Designing a minibinder against a Chitinophagaceae lipocalin-like protein

The target was a lipocalin-like domain-containing protein from Chitinophagaceae, and the sequence used may be one domain of it: MKTASRLLALLCLCALFSCRAEPVDYNDNTAAYLTMGQWKVRECVGDGVPAADLTAYSLQFTNDGHFTARRNGQVLEGNWDLRRHPDGQSLQLRLDDSNNELAPVSNTWSLRYSDPNELKLERSGAALHLGRP

The starting minibinder had this sequence: QDEFANMPVSAEFFDKVKAEYREKYPELFEDEDEEEIFSREDNAKFVKYLQKKYIEEQRKEEEEEEEEEQ

A model of the two together, with the target as the first chain:
Amino acid sequence: MKTASRLLALLCLCALFSCRAEPVDYNDNTAAYLTMGQWKVRECVGDGVPAADLTAYSLQFTNDGHFTARRNGQVLEGNWDLRRHPDGQSLQLRLDDSNNELAPVSNTWSLRYSDPNELKLERSGAALHLGRP
Amino acid sequence: QDEFANMPVSAEFFDKVKAEYREKYPELFEDEDEEEIFSREDNAKFVKYLQKKYIEEQRKEEEEEEEEEQ
Repeated sequence: MKTASRLLALLCLCALFSCRAEPVDYNDNTAAYLTMGQWKVRECVGDGVPAADLTAYSLQFTNDGHFTARRNGQVLEGNWDLRRHPDGQSLQLRLDDSNNELAPVSNTWSLRYSDPNELKLERSGAALHLGRP
Repeated sequence: QDEFANMPVSAEFFDKVKAEYREKYPELFEDEDEEEIFSREDNAKFVKYLQKKYIEEQRKEEEEEEEEEQ
């Protein structure tokens, strides 16, 4: 009957209370996570991602908005910008030169999860996971 | 260079240190309307504070192991 629908609405309210305690509200720590040490590409999958072994790269983000990606003697450089939106955060990564195998990383990513040891980034058709070395 | 590049902190330790930092410098946490400029310069200071606390905690754990040792 219609009473069951009202009970369902109350259950949704309880779920909203649970969601209000979720970590999305304090992703203001992500800049600290990004800049407090090196990162390793743990996984990069999706459209346009090359077959190259991207897990060989380490990334370092600095507080001036610069980042470097290193593989042995190779150094690739770019800029990062972390932005807050009403519905979450995005991390913009832009390589100075996109003529390389990291070109798929040079994009704007939605931040799905961050803690001191993991970053999980998404965009339409792709996912990028960073971890510690 | 520093050892901060390999600093495996737990989420609990990070949260603890940030709470301590907020108590020391509450004025940095009152105005959150523009995070880019504020978070970059103040982020660098916080990250240095975090590194210092991480190193102190490692030394404290070593000293406690010695005292507990038998």

All structures and effects on binding described here were computed, and none has been tested by experiment.

The first candidate, F4Y/A5V/F14Y, was predicted to bind more weakly than the starting design. Originally the binder's loop residues F4 and A5 lay against target M36, G37 and Q38, while F14, in its first helix, nestled among target N29, A32, Y33, M36 and P116. The candidate could not be placed reliably on the target. A tyrosine hydroxyl is costly to bury without a hydrogen-bond partner, which may have mattered at position 14, but any of the mutations could have been responsible.

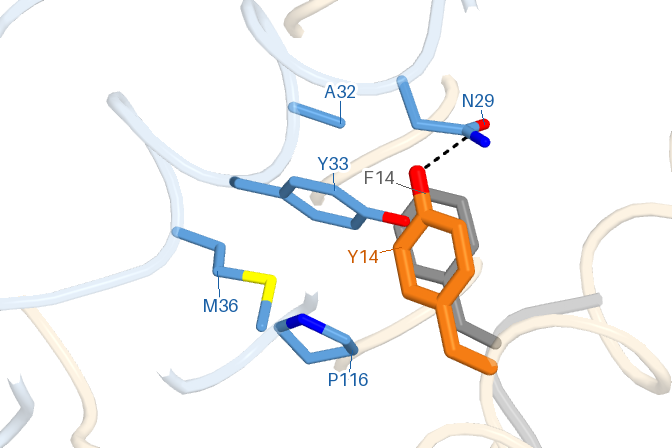
F14Y beside target N29, A32, Y33, M36 and P116, with the old side chain in gray, the new one in orange and target residues in blue. These views use one predicted model apiece and draw its polar contacts as dashes; the discussion ignores those that don't recur across predictions.

F4V/A11K/F29Y scored above the starting design and became the best design so far. The binder shifted on the target, and the smaller V4 only grazed target G37 and Q60. K11 rested on target P116 as alanine had, while position 29, in the second helix, made no lasting contact with either side chain. Elsewhere, binder K18 stopped packing against target N29, and binder L50 against target M36. These contacts do not explain the gain, though they show that a large ring at position 4 was dispensable.

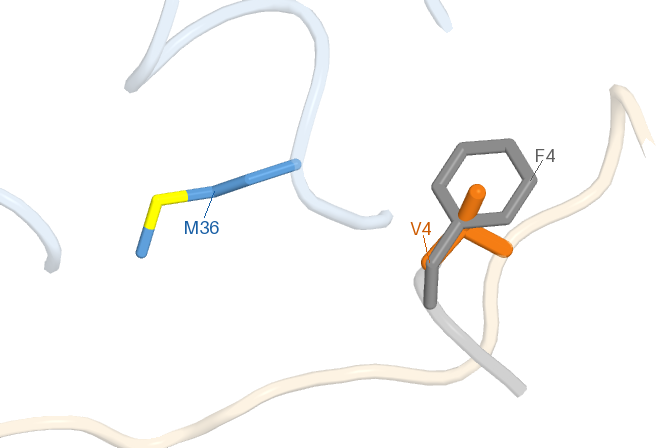
F4V near target M36, with the old binder laid onto the new pose.

Adding P8Q/D15E/E36R/D42R improved predicted binding again, and all four mutations were carried forward. In the binder's opening loop, Q8 lay against target R132, where proline had only brushed N117. E15, longer than the aspartate it replaced in the first helix, formed a new hydrogen bond to target N29. Loop residue R36 and third-helix residue R42 put positive charge near acidic target D25 and D28, respectively, though with little contact. The pose shifted, bringing binder L50 and Q51 onto target M36 and taking M7 off it. No single mutation could be given the credit.

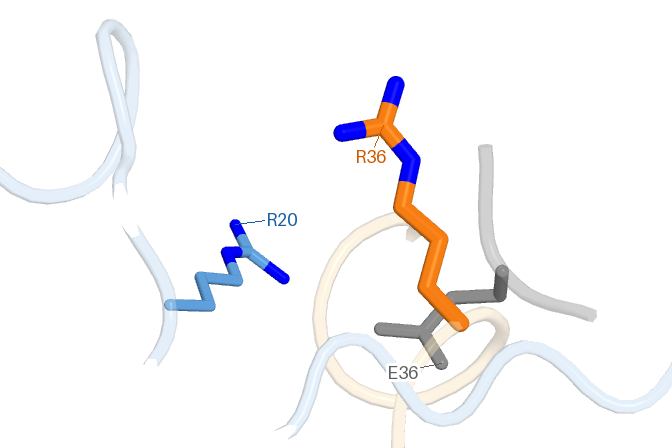
E36R with target R20, the old binder laid onto the new pose.

D2E/Y25H/E32P left predicted binding unchanged and was not kept. Binder positions 2 and 25 lay in loops and position 32 in the second helix, and none engaged the target before or after. The model gained a hydrogen bond from binder Q8 to the backbone of target P133 and a salt bridge from binder R42 to target D28, without any apparent benefit.

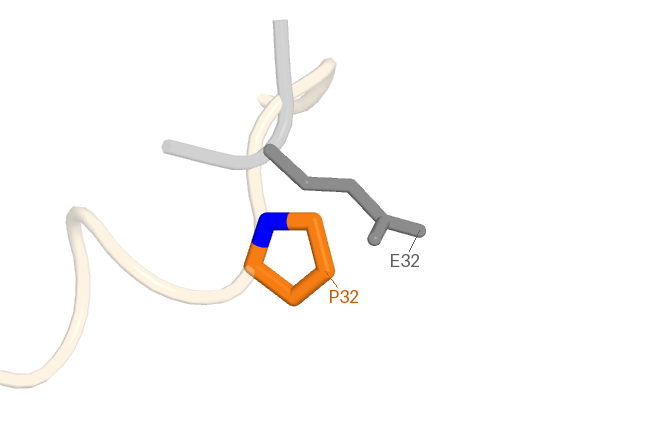
E32P, with no target residue close enough to be drawn.

The single mutation E35S was predicted to be harmless but brought no gain, so the glutamate stayed. Neither side chain at this binder loop position held a steady contact. Salt bridges appeared from binder K18 to target D25 and from binder R42 to target D28, a reminder that contacts can come and go between similar models without changing the outcome.

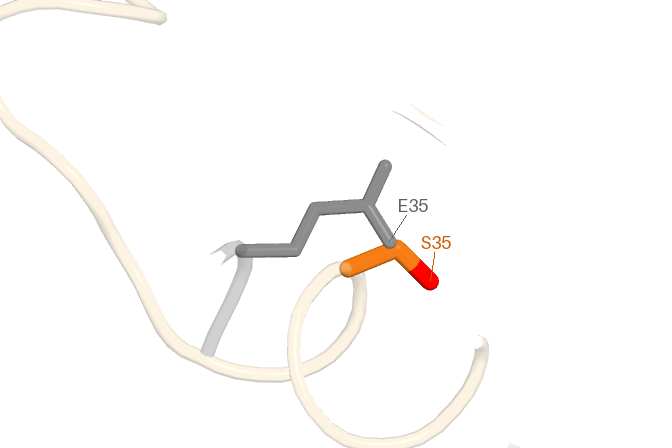
E35S, with no target residue near enough to show.

With Q8E/R40Y/N43D/L50D, predicted binding was greatly reduced. No dependable pose emerged, leaving only the old contacts to reason from. In the binder's third helix, R40 had hydrogen-bonded with target N63, and N43 with target T35, N63 and the backbone of A31 and A32. Aspartate cannot donate hydrogen bonds to backbone carbonyls as asparagine does. D50 also put a charge where leucine had met the nonpolar target M36, and E8 altered the residue lying against target R132. The penalty could have had several sources.

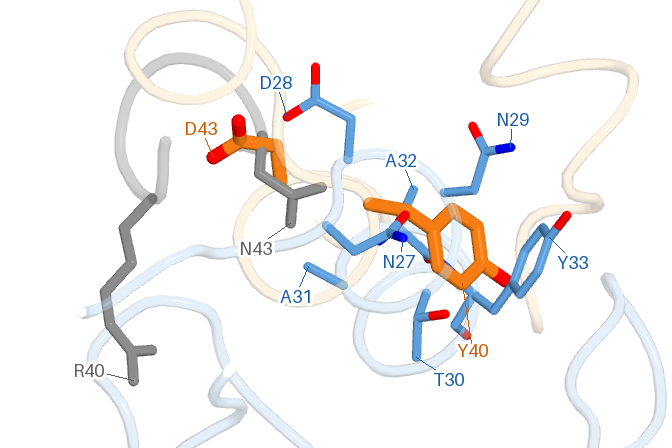
N43D and R40Y laid onto the earlier design's pose, with target residues N27 through Y33.

S10R/Y29R/F46L also scored far below the best design so far, and its position on the target was uncertain. Binder S10 had skimmed target P116, Y29 had made no steady contact, and F46, in the third helix, had covered target A32. Leucine may have covered that small side chain less well, or arginine at position 10 may have been crowded or repelled near target R132. A disturbance of the binder's own fold was also possible.

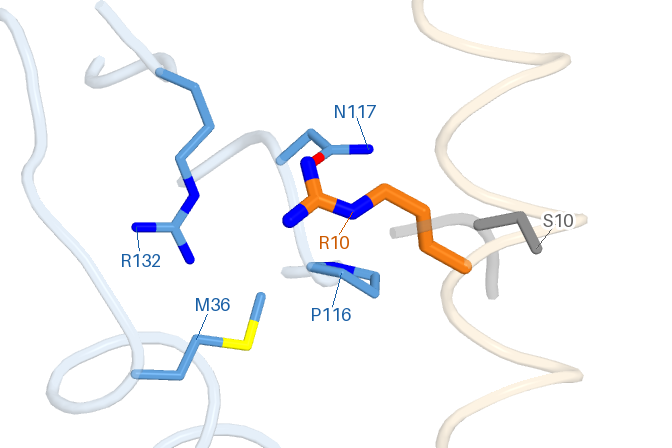
S10R laid onto the earlier design's pose, near target M36, P116, N117 and R132.

Y29R/S39G/R40S/E41Q was predicted to diminish binding sharply, again without a convincing pose. Of these binder positions, only R40 had held the target closely, through N63, which E41 merely grazed. Serine has little of arginine's reach, and glycine at position 39 could have loosened the loop entering the third helix. Both Y29R and replacement of R40 had now recurred in poorly scoring candidates, but neither had been tested alone.

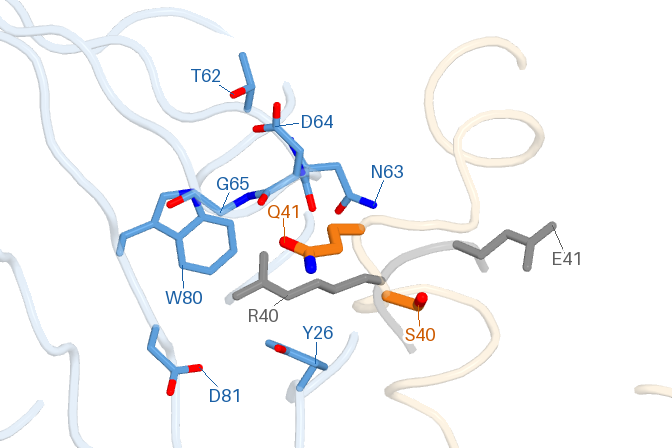
R40S and E41Q laid onto the earlier design's pose, with target Y26, T62, N63, D64, G65, W80 and D81.

For M7G/F14L/I37L/F46Y, the model predicted much weaker binding and settled on no clear placement. The binder's loop residues M7 and I37 had contributed little or no contact. F14, however, had packed against target N29, A32, Y33 and P116, and F46 against A32. Shrinking one ring and adding a hydroxyl to the other plausibly spoiled the fit around target A32.

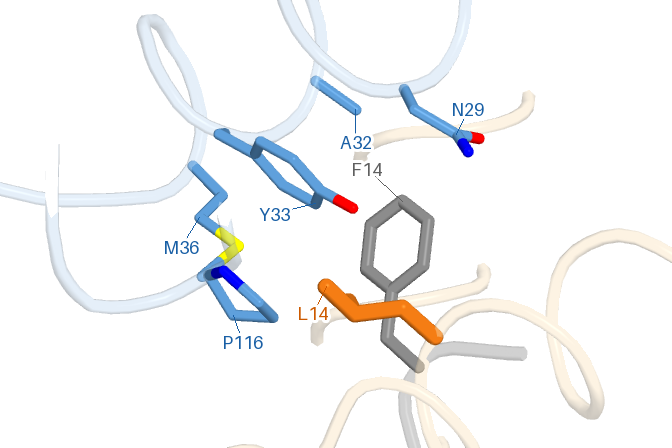
F14L laid onto the earlier design's pose, among target N29, A32, Y33, M36 and P116.

N6Q/Q8G/V9Q, all in the binder's opening loop, was predicted to be very harmful. Q6 lost a light touch on target P133, and G8 lacked the side chain that had lain against target R132. V9 had packed on target P116 and used its backbone to hydrogen-bond to N117, whereas Q9 only brushed them. The binder shifted and made new hydrogen bonds to target R84, which evidently did not compensate. Valine favors an extended backbone and glycine adds flexibility, so the loop may have lost the shape that suited this site.

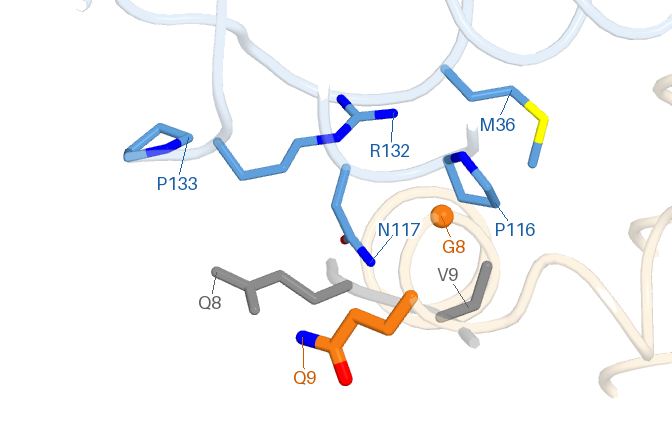
V9Q and Q8G with target M36, P116, N117, R132 and P133.

Tested alone, E32P scored level with the best design so far and was not adopted. As before, neither glutamate nor proline at this binder position engaged the target. A backbone hydrogen bond from binder A5 to target Q38 appeared, as did the salt bridge from binder R42 to target D28, with no evident effect.

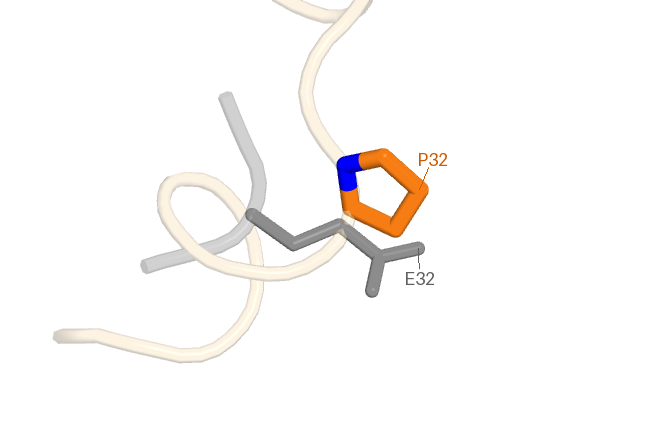
E32P, with no target residue within drawing range.

R36E, which restored the starting residue, was predicted to boost binding and became the best design so far. Arginine had only skimmed target V24 and D25. With glutamate, the backbone at binder position 36 hydrogen-bonded to target N27 and to the backbone of R84. Binder D33 also bonded to R84, E32 settled against target Y26, and M7 returned to target M36, while binder K11, A44 and Q51 gave up contacts. The new bonds at position 36 used its backbone, so the acidic side chain probably helped indirectly, by letting this stretch approach the basic target R83 and R84. The earlier gain that included E36R had therefore probably come from the accompanying mutations.

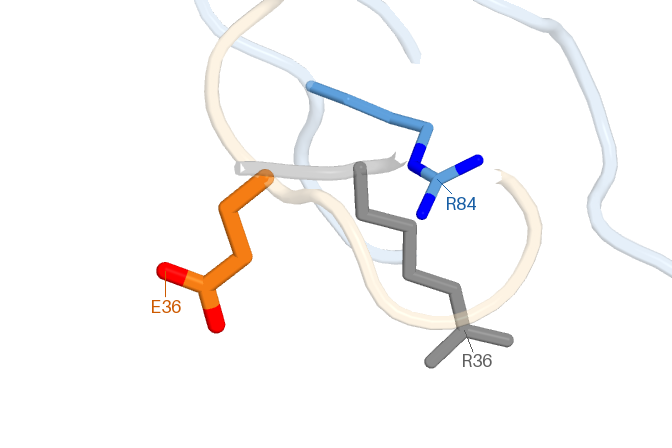
R36E beside target R84, with the old binder laid onto the new pose.

E32P was then tried on this new background, where it was predicted to bind more weakly. Binder E32 now packed against target Y26, despite lying near the like-charged D28. Proline lost that contact, and the hydrogen bonds from binder D33 to target R84 and from binder E36 to target N27 went too. Proline restricts the backbone and lacks an amide hydrogen, so it may have reshaped the segment. A mutation tolerated away from the interface had become costly once its position joined it.

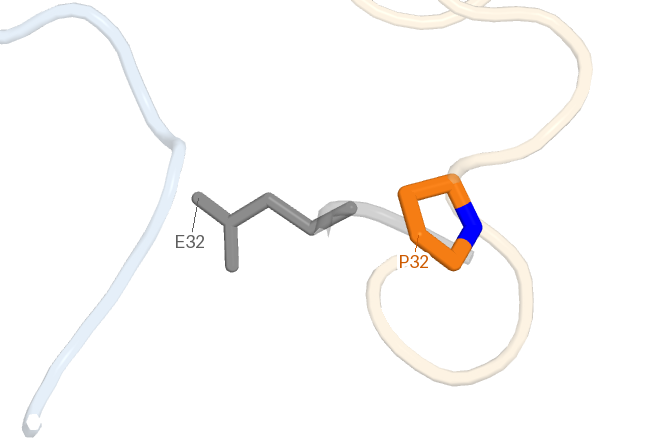
E32P with the old binder laid onto the new pose and no target residue close enough to be drawn.

E62Q made no difference to predicted binding and was left out. This position lay far along the binder's third helix, where neither the acid nor the amide had a lasting contact with the target.

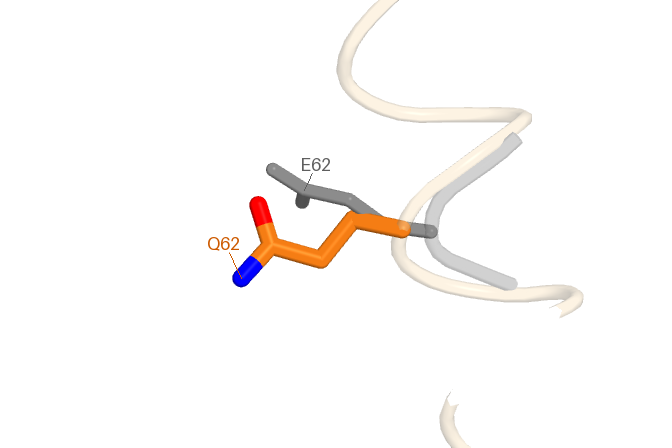
E62Q, with no target residue near enough to show.

Predicted binding fell steeply with F14I/E35Q/Q51M, and no trustworthy pose was found. Binder F14 had packed against target A32, Y33, M36 and P116, a surface that branched isoleucine would probably fill less well than a flat ring. Binder E35 had bonded through its backbone to target R84, and Q51 had just touched target M36. Removing the like charge between binder E35 and target D28 did not rescue the candidate. Tyrosine, leucine and isoleucine at position 14 had each accompanied a loss, though always alongside other mutations.

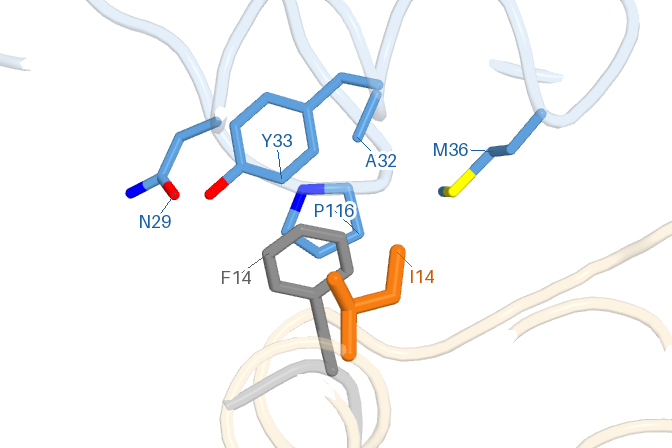
F14I laid onto the earlier design's pose, among target N29, A32, Y33, M36 and P116.

D33S/I37A/N43F/A44V scored far below the best design so far. Binder S33 lost the hydrogen bonds to target Y26 and R84, and A37 lost the packing against target R83. In a shifted pose, binder F43 lay against target Y26, A31, A32, T35 and N63, and V44 against N63. The ring, however, could make none of the hydrogen bonds that N43 had formed with target A32, T35 and N63. Broader packing apparently did not make up for the specific interactions lost at these positions.

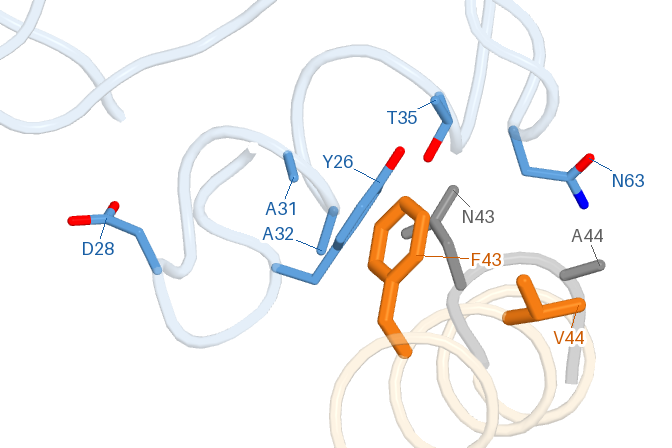
N43F and A44V with target Y26, D28, A31, A32, T35 and N63.

S39P was predicted to be harmful and was discarded. Serine and proline alike only grazed target D28, and binder N43 even gained a hydrogen bond to the backbone of target A31. The contacts do not account for the loss, though proline may have constrained the loop just before the binder's third helix.

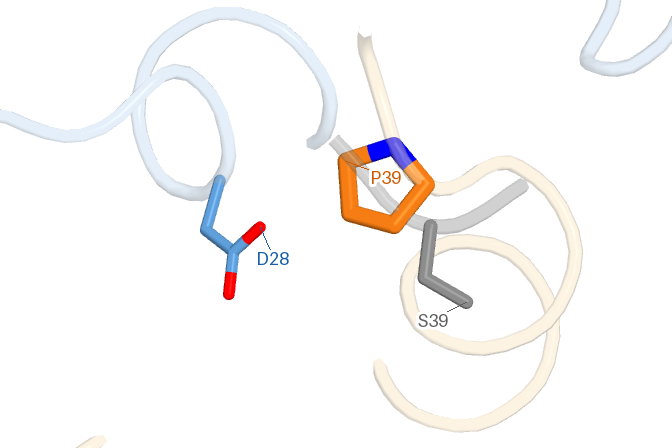
S39P beside target D28.

With K60R, predicted binding was unchanged, and lysine was retained. The mutation preserved a positive charge on a part of the binder's third helix that had no steady contact with the target.

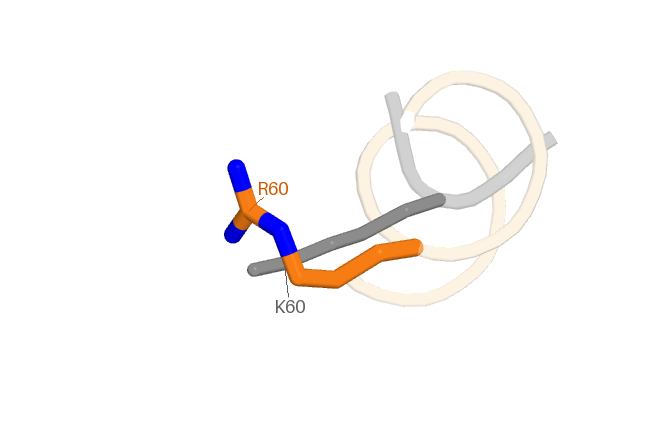
K60R, with no target residue close enough to be drawn.

The best design overall was the one produced by R36E. It differed from the start by F4V/P8Q/A11K/D15E/F29Y/D42R, had a confidently modeled interface, and was predicted to bind far more tightly.

Its sequence was: QDEVANMQVSKEFFEKVKAEYREKYPELYEDEDEEEIFSRERNAKFVKYLQKKYIEEQRKEEEEEEEEEQ

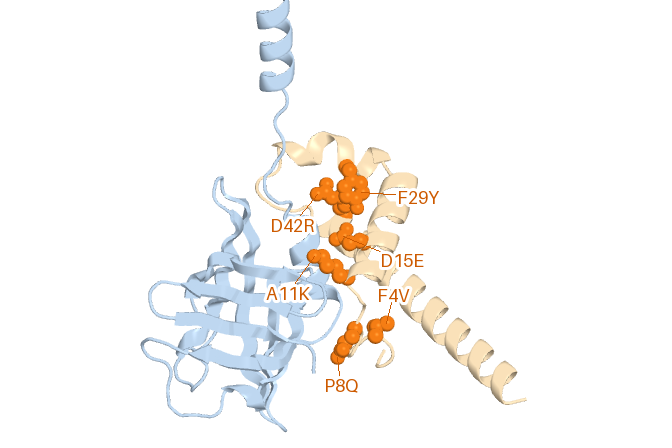
The whole final complex, with the target in pale blue, the binder in pale orange and side chains that differ from the start as orange spheres.

For this target, the predictions favor nonpolar cover over A32, Y33, M36 and P116, supplied by binder F14 and F46 together with M7, V9, V47 and L50. Around that patch they favor a small amide at binder position 43, hydrogen-bonding to target A32, T35 and N63, and arginines at 40 and 42 facing target N63 and D28. In the opening loop, they favor glutamine at 8 against target R132 and P133, and valine at 9 with its backbone bonded to target N117. They also favor an acidic stretch, binder E32, D33, E35 and E36, along target Y26, N27 and R84, followed by nonpolar I37 on target R83 and F38 against target N27, A31, W80 and L82.

The clearest things the predictions disfavor, each isolated by a single mutation, are arginine at binder position 36, proline at 39, and proline at 32 once that segment meets the target. Evidence from combined mutations also argues against replacing F14, F46, R40 or N43, putting arginine at 29, placing a charge at 50, or exchanging Q8 and V9 for glycine and glutamine. Conservative mutations at 60 and 62, away from the target, are predicted to neither help nor harm.